# Substitutions in a nanobody designed against a bacterial relaxase

The target is a bacterial relaxase, possibly a single domain of it: MTYNLIERIENLRKNDKNKSCAAVVRYLRNEKHIKVNTSEFSLFARGTYDPPKSELVLSEADKLVTRWEHEAKYDTERNGSVTA

The starting nanobody, numbered sequentially rather than by an antibody scheme, is: EVQLVESGGGLVQTGDSLRLSCAASGSDVSNYLMAWFRQAPGKQRELVARVLPYGSTNYADFAKVRFTISRDTAKQTVYLQMSSLRPEDTAVYYCAVFLDGQRYWGQGTQVTVSS

This is the structural model for those sequences.
């Protein structure tokens, strides 16, 4: 099953409360200098609102969330712990 | 310059399935957001589905159950599998890629769904 970005973030948050839509937005604003807020991000990720900037936001968010998922898998394998 | 060529459209009946293809050339599009849009007569172009650089998808509400977007990076092609087609799906379907801050469009392929 292919998950949307919000579902992927929610899945990460089950094991790390710091992984949230707000954290994605902060990263985009602070590290990528992209003007976006949490409400806009939610609309973009759901496909509800599609202004020109939505593709940049979603592309960069996808990269970040993908990195977080790889980090979570690596930490689980390296530590031998299962938290879910 | 990237070019997108859609294919696979046609006249089908209600309930049929159809797969649209969008072949990209001129640039490697493997790690870029790609999307399908559609435009029905007298209406604005609307999002159907996106595939994100690392494979996440999102869908407009009307498409969530009946349509599937996918990508074959080896062929530089994105697909839209449409099932249970309805007359309201009649539109020109456009492929798009978001590359280096710009959206590029294909020429569109017509899908017509009869009763």
């Amino acid at each position: 099953m292919t998950y949307n970005l919000i579902e992927r973030i929610e899945n990460l948050r089950k094991n790390d409360k710091n992984k949230s839509c707000a954290a994605v937005v902060r990263y985009l604003r602070n590290e990528k200098h992209i003007k976006v807020n949490t409400s806009e991000f939610s609309l973009f990720a759901r496909g509800t609102y599609d202004p020109p900037k939505s593709e940049l936001v979603l592309s960069e968010a996808d990269k970040l969330v993908t990195r977080w998922e790889h980090e979570a898998k690596y930490d689980t394998e390296r530590n031998g712990s299962v938290t879910a | 310059e990237v070019q997108l060529v859609e294919s696979g459209g046609g006249l089908v009946q209600t309930g049929d399935s159809l797969r649209l293809s969008c072949a990209a050339s001129g640039s490697d599009v493997s790690n870029y957001l790609m999307a399908w849009f559609r435009q029905a007569p007298g209406k604005q172009r609307e999002l159907v589905a996106r595939v994100l650089p690392y494979g996440s998808t999102n869908y407009a509400d009307f498409a969530k159950v009946r349509f599937t977007i996918s990508r074959d990076t080896a062929k530089q092609t994105v697909y839209l599998q449409m099932s249970s087609l309805r007359p309201e799906d009649t539109a020109v379907y456009y492929c798009a890629v978001f590359l280096d801050g710009q959206r590029y469009w294909g020429q569109g392929t017509q899908v017509t769904v009869s009763s």

All structures and binding outcomes described here are computational predictions, and none has been measured.

1. The first round introduces S56R and F98L into the starting nanobody, the initial template, and predicted affinity is lower. In the template, Ser56 of CDR2 hydrogen-bonds to the target's Arg8 and Tyr3 backbone, while Phe98 of CDR3 rests against target Glu55 and Leu56. Arginine would bring a positive charge beside Arg8, and leucine offers less surface than phenylalanine. Either could matter, but the variant cannot be placed reliably and the template is kept.

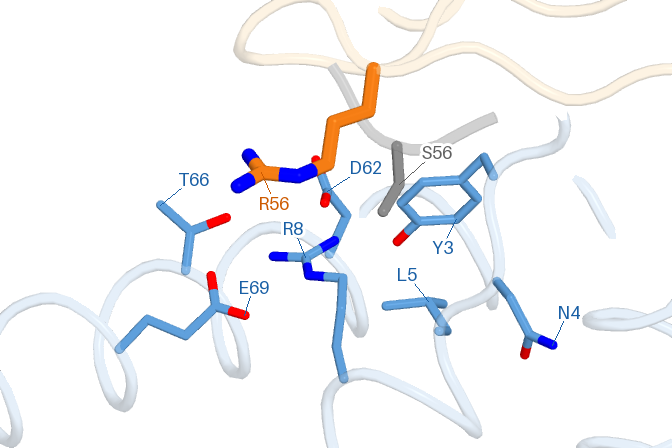
S56R near target Tyr3, Asn4, Leu5 and Arg8, with the old side chain in gray, the new one in orange and target residues in blue. Only one of the repeated predictions is pictured each time, with dashes for its possible hydrogen bonds; some don't hold up in repeat predictions, and the text doesn't count them.

2. With L33R and Y59W, the nanobody is expected to be a weaker binder. Leu33 of CDR1 lies against target Glu55, and Tyr59 of CDR2 only grazes target Arg46. An arginine might seem a natural partner for the glutamate, but the model gives no trustworthy arrangement in which to check this, and neither substitution is retained.

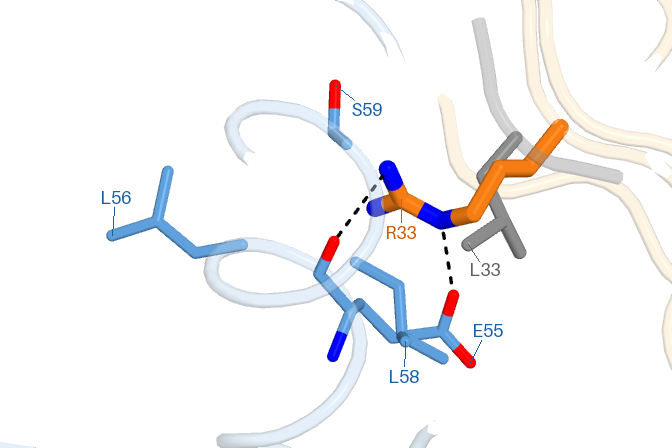
L33R beside target Glu55, Leu56, Leu58 and Ser59.

3. The CDR2 pair Y54H and G55Y is predicted to be beneficial. Tyr54 lies along target Asp62, Lys63 and Thr66 and bonds to Asp62 through its backbone. His54 gives up Lys63 but adds a side-chain hydrogen bond to Asp62 and a backbone bond to target Arg8, suggesting that a compact polar ring suits this acidic spot. Tyr55 leans against Arg8, where glycine only brushed target Thr2 and Asp62. Binder Ser56 and Asn58 also gain contact with target Asn4 and Arg46, respectively. The two substitutions share the credit and enter the template.

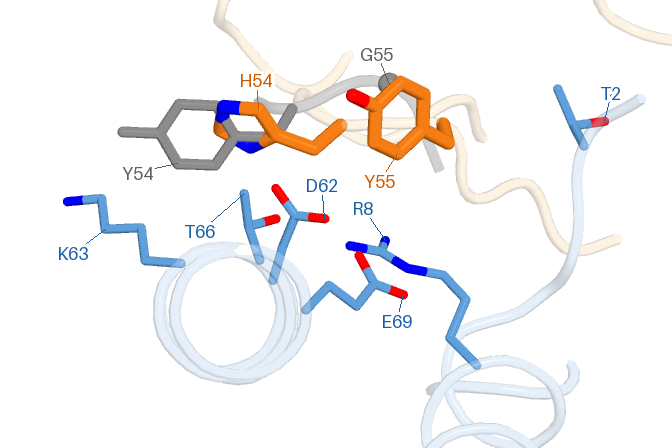
Y54H and G55Y with target Thr2, Arg8, Asp62, Lys63 and Thr66.

4. Predicted binding is greatly reduced by T57S and F98E. Thr57 of CDR2 touches target Thr2 and forms a backbone-to-backbone hydrogen bond with Tyr3. Serine could keep that bond but lacks the methyl group. Glutamate at binder position 98 would replace an aromatic ring with a negative charge beside target Glu55, plausibly the larger cost, although the variant's placement is too uncertain to tell. The template stands.

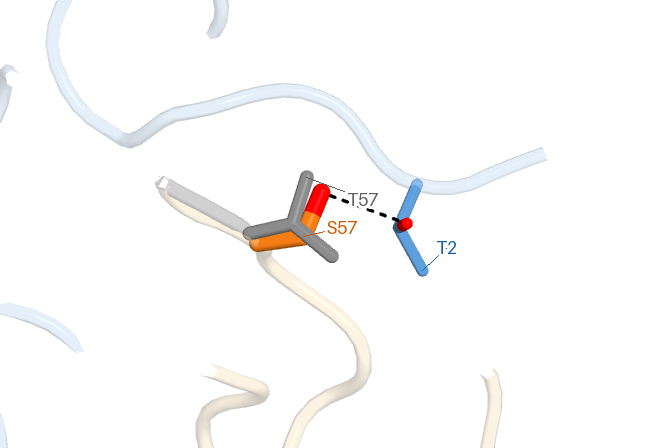
T57S next to target Thr2.

5. Combining L52F with R103H gives a much lower predicted affinity. Leu52 of CDR2 fits among target Leu5, Leu58 and Asp62, a partly hydrophobic site that a rigid ring may overfill. Arg103 of CDR3 forms a salt bridge with target Glu55, which the shorter, mostly neutral histidine is unlikely to reproduce. No dependable model separates these possibilities, and both substitutions are dropped.

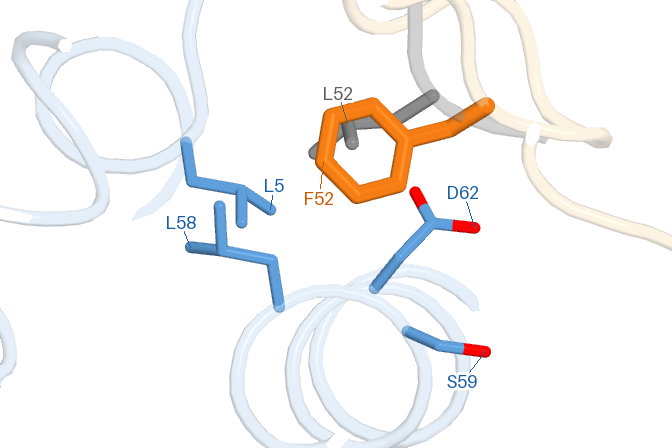
L52F among target Leu5, Leu58, Ser59 and Asp62.

6. R50Y and S56Q together are predicted to be strongly deleterious. Arg50 of CDR2 forms a salt bridge with target Asp50, hydrogen-bonds to the target's Ser54 and Phe44 backbone, and touches its Leu58. Tyrosine has neither the charge nor the multiple hydrogen-bond donors for this role. Glutamine may be too long for the space that binder Ser56 occupies beside target Tyr3, Asn4, Leu5 and Arg8. The variant has no well-defined binding mode, and the template is unchanged.

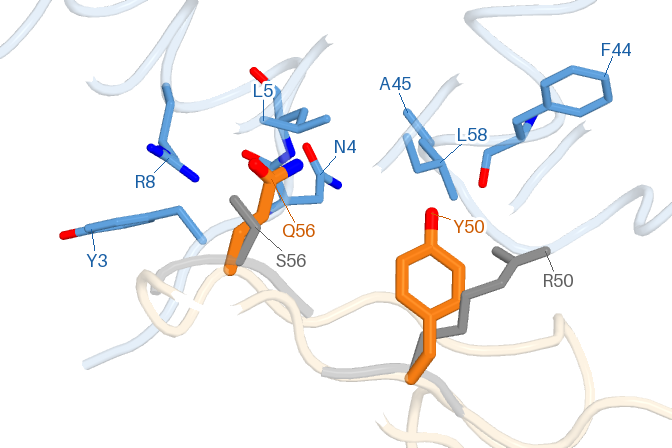
R50Y and S56Q laid onto the template's pose, near target Tyr3, Arg8, Phe44 and Leu58.

7. The variant carrying L33F and F98H is expected to be a far weaker binder. Binder Leu33 and Phe98 both lie against target Glu55, and Phe98 also reaches Leu56. Enlarging one side chain while making the other smaller and more polar may spoil their shared fit, though the complex is too uncertain to show how. Neither is carried forward.

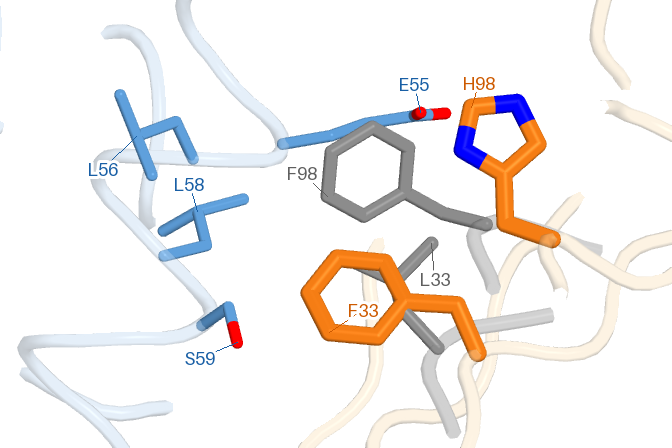
L33F and F98H facing target Glu55, Leu56, Leu58 and Ser59.

8. After Y55L and R103N, predicted affinity is much higher. Binder Leu55 gives up the tyrosine's contact with target Arg8 and only skims Thr2. Asn103 trades the salt bridge with target Glu55 for a hydrogen bond to Tyr49, and framework residues Phe37 and Leu47 now settle against that same tyrosine. Binder Arg50 leaves target Asp50, bonds to the Thr48 backbone and pairs with Glu55. Leu47 also loses contact with Asp50, and His54 loses its backbone bond to Arg8. The gain may come from this reorganization around Tyr49, but neither substitution is tested alone. Both join the template.

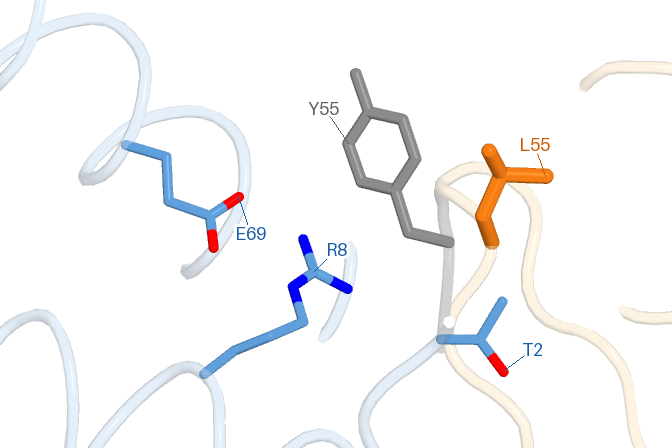
Y55L with target Thr2, Arg8 and Glu69.

9. H54Y and L55G restore the starting residues in CDR2, and predicted binding is sharply reduced. Tyr54 keeps the backbone bond to target Asp62 and regains Lys63, but lacks the histidine's side-chain hydrogen bonds to Asp62 and Thr66. Gly55, like leucine, makes only marginal contact, and binder Pro53 now touches Asp62. The lost hydrogen bonds are a plausible cause, as is the added flexibility of glycine. Asn103 by itself evidently does not account for the template's advantage, and the template is kept.

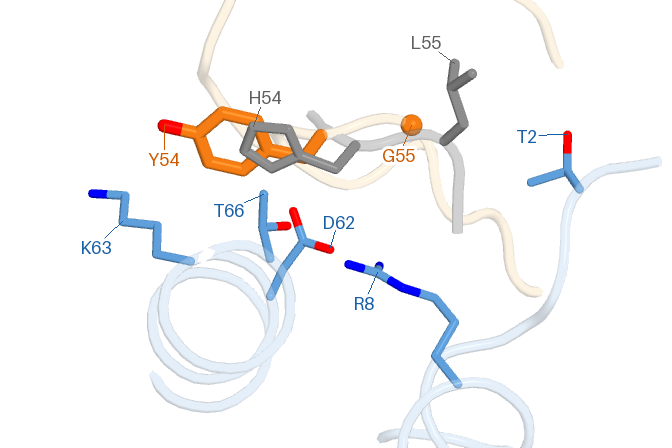
H54Y and L55G near target Thr2, Arg8, Asp62, Lys63 and Thr66.

10. The substitutions L33D and N103E are predicted to be highly deleterious and are discarded. Aspartate would put a carboxylate where binder Leu33 meets target Glu55. Glutamate would lengthen and charge the side chain that hydrogen-bonds to target Tyr49, also near Glu55. Repulsion is a reasonable inference, although no reliable structure supports it.

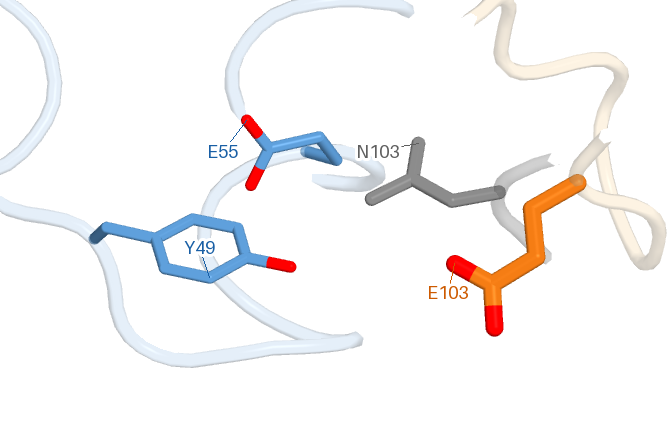
N103E laid onto the template's pose, with target Tyr49 and Glu55.

11. Predicted affinity is far lower with L33I and N58Y. Binder Ile33 still touches target Glu55, so the visible change is in CDR2. There Asn58 hydrogen-bonds to the target's Ala45 backbone and lies along Ala45, Arg46 and Gly47. Tyr58 keeps some contact with Ala45 but reaches toward target Asn4 and bonds to the Leu5 backbone. These new contacts may not repay the loss of the asparagine's close fit, though the branched isoleucine could also contribute. The template stays.

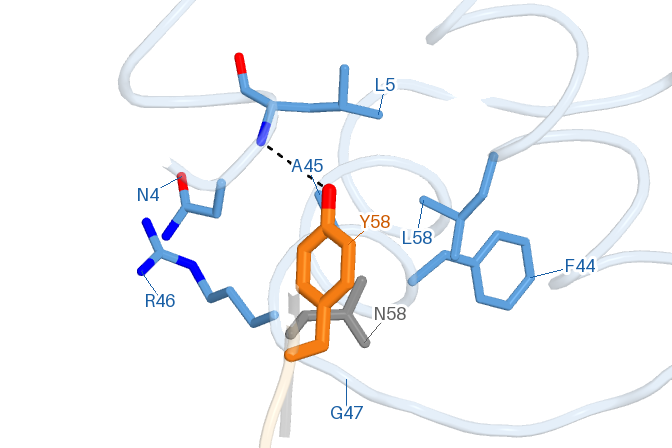
N58Y among target Asn4, Leu5, Ala45, Arg46 and Gly47.

12. With Y59M and G101R, a much weaker binder is expected. Binder Tyr59 sits at the margin of target Arg46 and Gly47, and Gly101 of CDR3 hardly reaches target Pro52. Such slight contacts do not explain the result, and the variant's position is unresolved. The CDR3 loop may need glycine's flexibility or small size. Both substitutions are set aside.

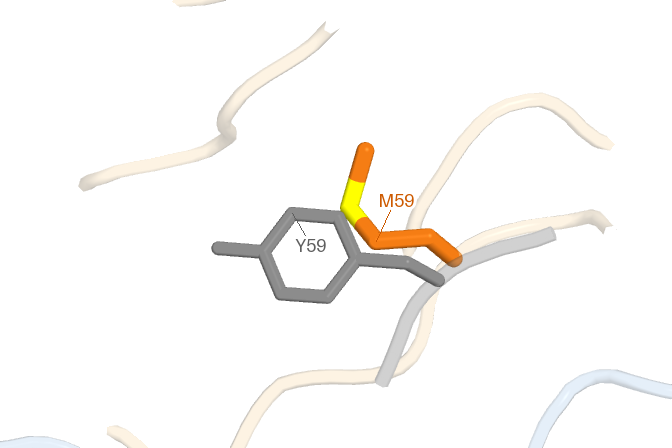
Y59M, with no target residue close enough to be drawn.

13. H54Y and N103R leave Leu55 as the only difference from the starting nanobody, and predicted binding is greatly reduced. The substitutions remove the histidine that hydrogen-bonds to target Asp62 and Thr66 and the asparagine that bonds to Tyr49, and no credible complex emerges. Binder Leu55 alone is therefore insufficient. Rounds 9 and 13 both point toward His54, although each alters a second position. The template is retained.

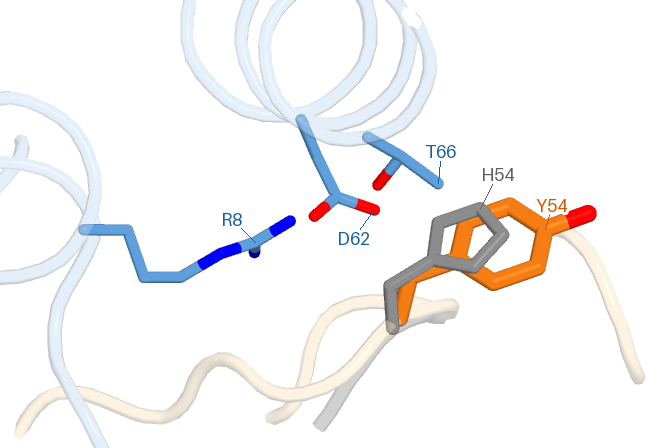
H54Y beside target Arg8, Asp62 and Thr66.

14. The neighboring substitutions L55R and S56N give a much lower predicted affinity and are not adopted. Binder Leu55 has little direct contact to lose, but arginine would add positive charge near target Arg8. Asparagine can form hydrogen bonds, yet may be too bulky to copy those of Ser56 to Arg8 and the Tyr3 backbone. The model cannot settle the variant's orientation, so both explanations are tentative.

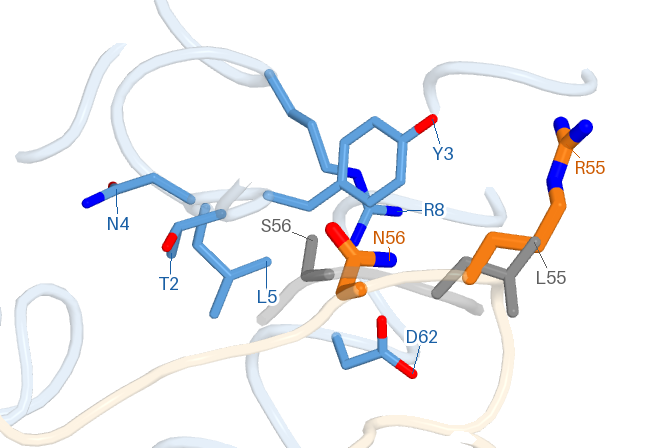
L55R and S56N near target Thr2, Tyr3, Asn4 and Arg8.

15. Pairing R50Y with S56R is predicted to be strongly deleterious. Binder Arg50 now bridges to target Glu55, bonds to the Phe44 and Thr48 backbones and lies against Leu58, a network that tyrosine could hardly maintain. Arginine at binder position 56 again puts a large cation beside target Arg8. As in rounds 1 and 6, the binding mode is uncertain and the template is kept.

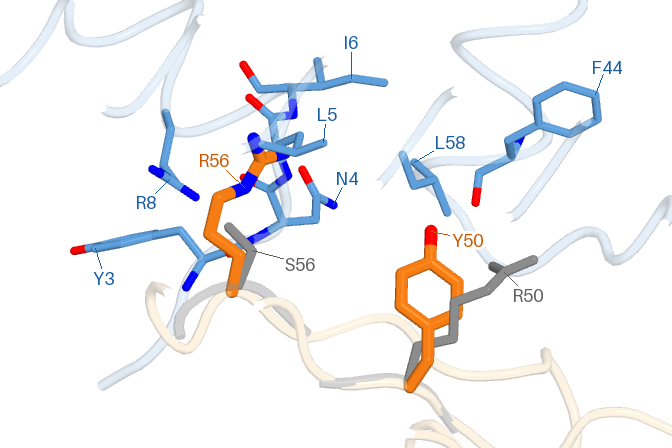
R50Y and S56R laid onto the template's pose, near target Tyr3, Arg8, Phe44 and Leu58.

16. Predicted binding is much reduced by L55A and F98I. Binder Ala55 grazes target Tyr3 instead of Thr2. Ile98 still meets target Glu55 but no longer reaches Leu56, suggesting that the phenyl ring is useful for spanning both. Elsewhere, binder Thr57 regains its backbone bond with Tyr3, and binder Leu47 loses target Gly47. An effect of alanine on the CDR2 loop cannot be excluded, and neither substitution is kept.

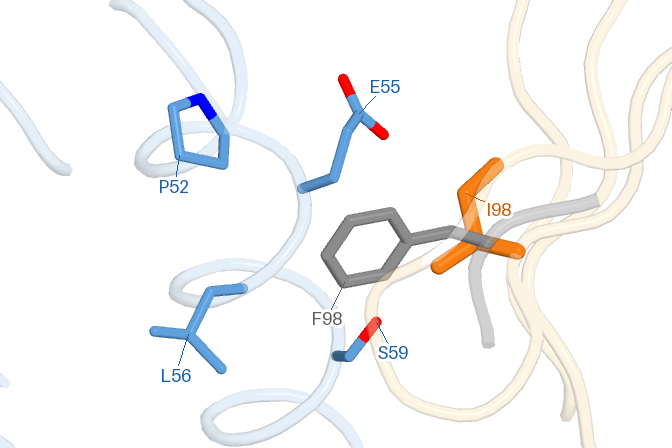
F98I with target Pro52, Glu55, Leu56 and Ser59.

17. The R50I and S56N variant is expected to be a far weaker binder. Isoleucine might preserve contact with target Leu58, but it cannot supply the salt bridge or hydrogen bonds of binder Arg50. Asparagine again replaces the small serine beside target Tyr3 and Arg8. Without a reliable placement the loss cannot be apportioned, and the template remains.

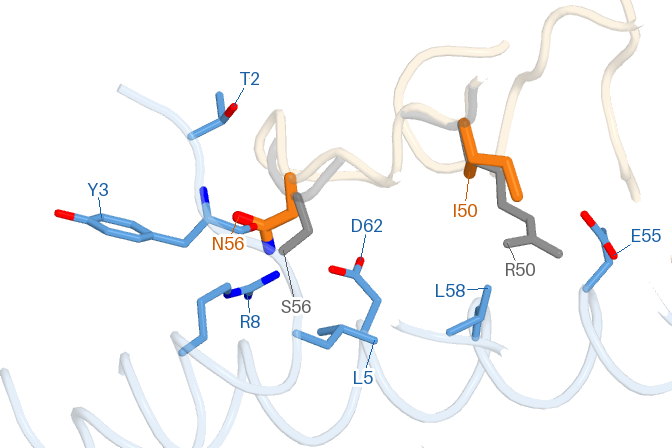
R50I and S56N laid onto the template's pose, near target Tyr3, Arg8, Glu55 and Leu58.

The best design overall is the template from round 8, which differs from the start by Y54H, G55L and R103N. Its interface is modelled with confidence, and its predicted affinity is much higher than that of the starting nanobody.

Its sequence is: EVQLVESGGGLVQTGDSLRLSCAASGSDVSNYLMAWFRQAPGKQRELVARVLPHLSTNYADFAKVRFTISRDTAKQTVYLQMSSLRPEDTAVYYCAVFLDGQNYWGQGTQVTVSS

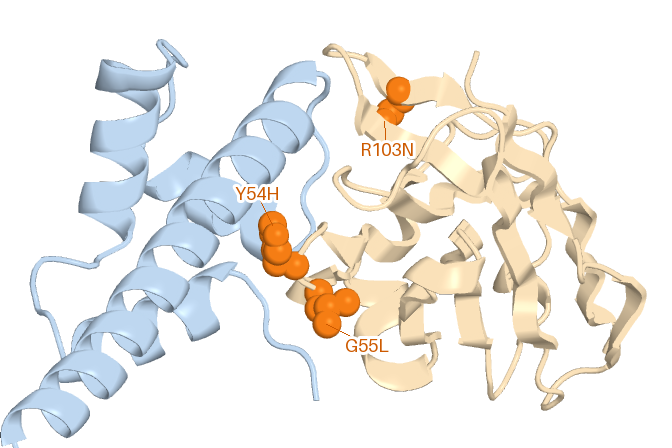
The final complex, with the target in pale blue, the binder in pale orange and the side chains that differ from the start as orange spheres.

Against this relaxase, the predictions favor an interface carried mainly by CDR2. They favor arginine at binder position 50, to engage target Glu55 and the Phe44 and Thr48 backbones, and histidine at 54, to hydrogen-bond with Asp62 and Thr66. Small polar side chains suit binder positions 56 to 58: serine for target Tyr3 and Arg8, threonine for Thr2, and asparagine for Ala45. Leucine at binder position 52 covers target Leu5, while leucine at 55 is part of the best combination despite making little contact. Outside CDR2, the favored arrangement sets binder Leu33 against target Glu55, Phe98 across Glu55 and Leu56, and Asn103 with framework Phe37 and Leu47 around Tyr49.

The predictions disfavor variants that replace the binder's Arg50 or Phe98, enlarge its residues at 52, 56, 58 or 101, or add acidic groups near target Glu55 or basic ones near Arg8. Because every round changes two positions, these preferences are inferred from combinations and are less certain for any single residue.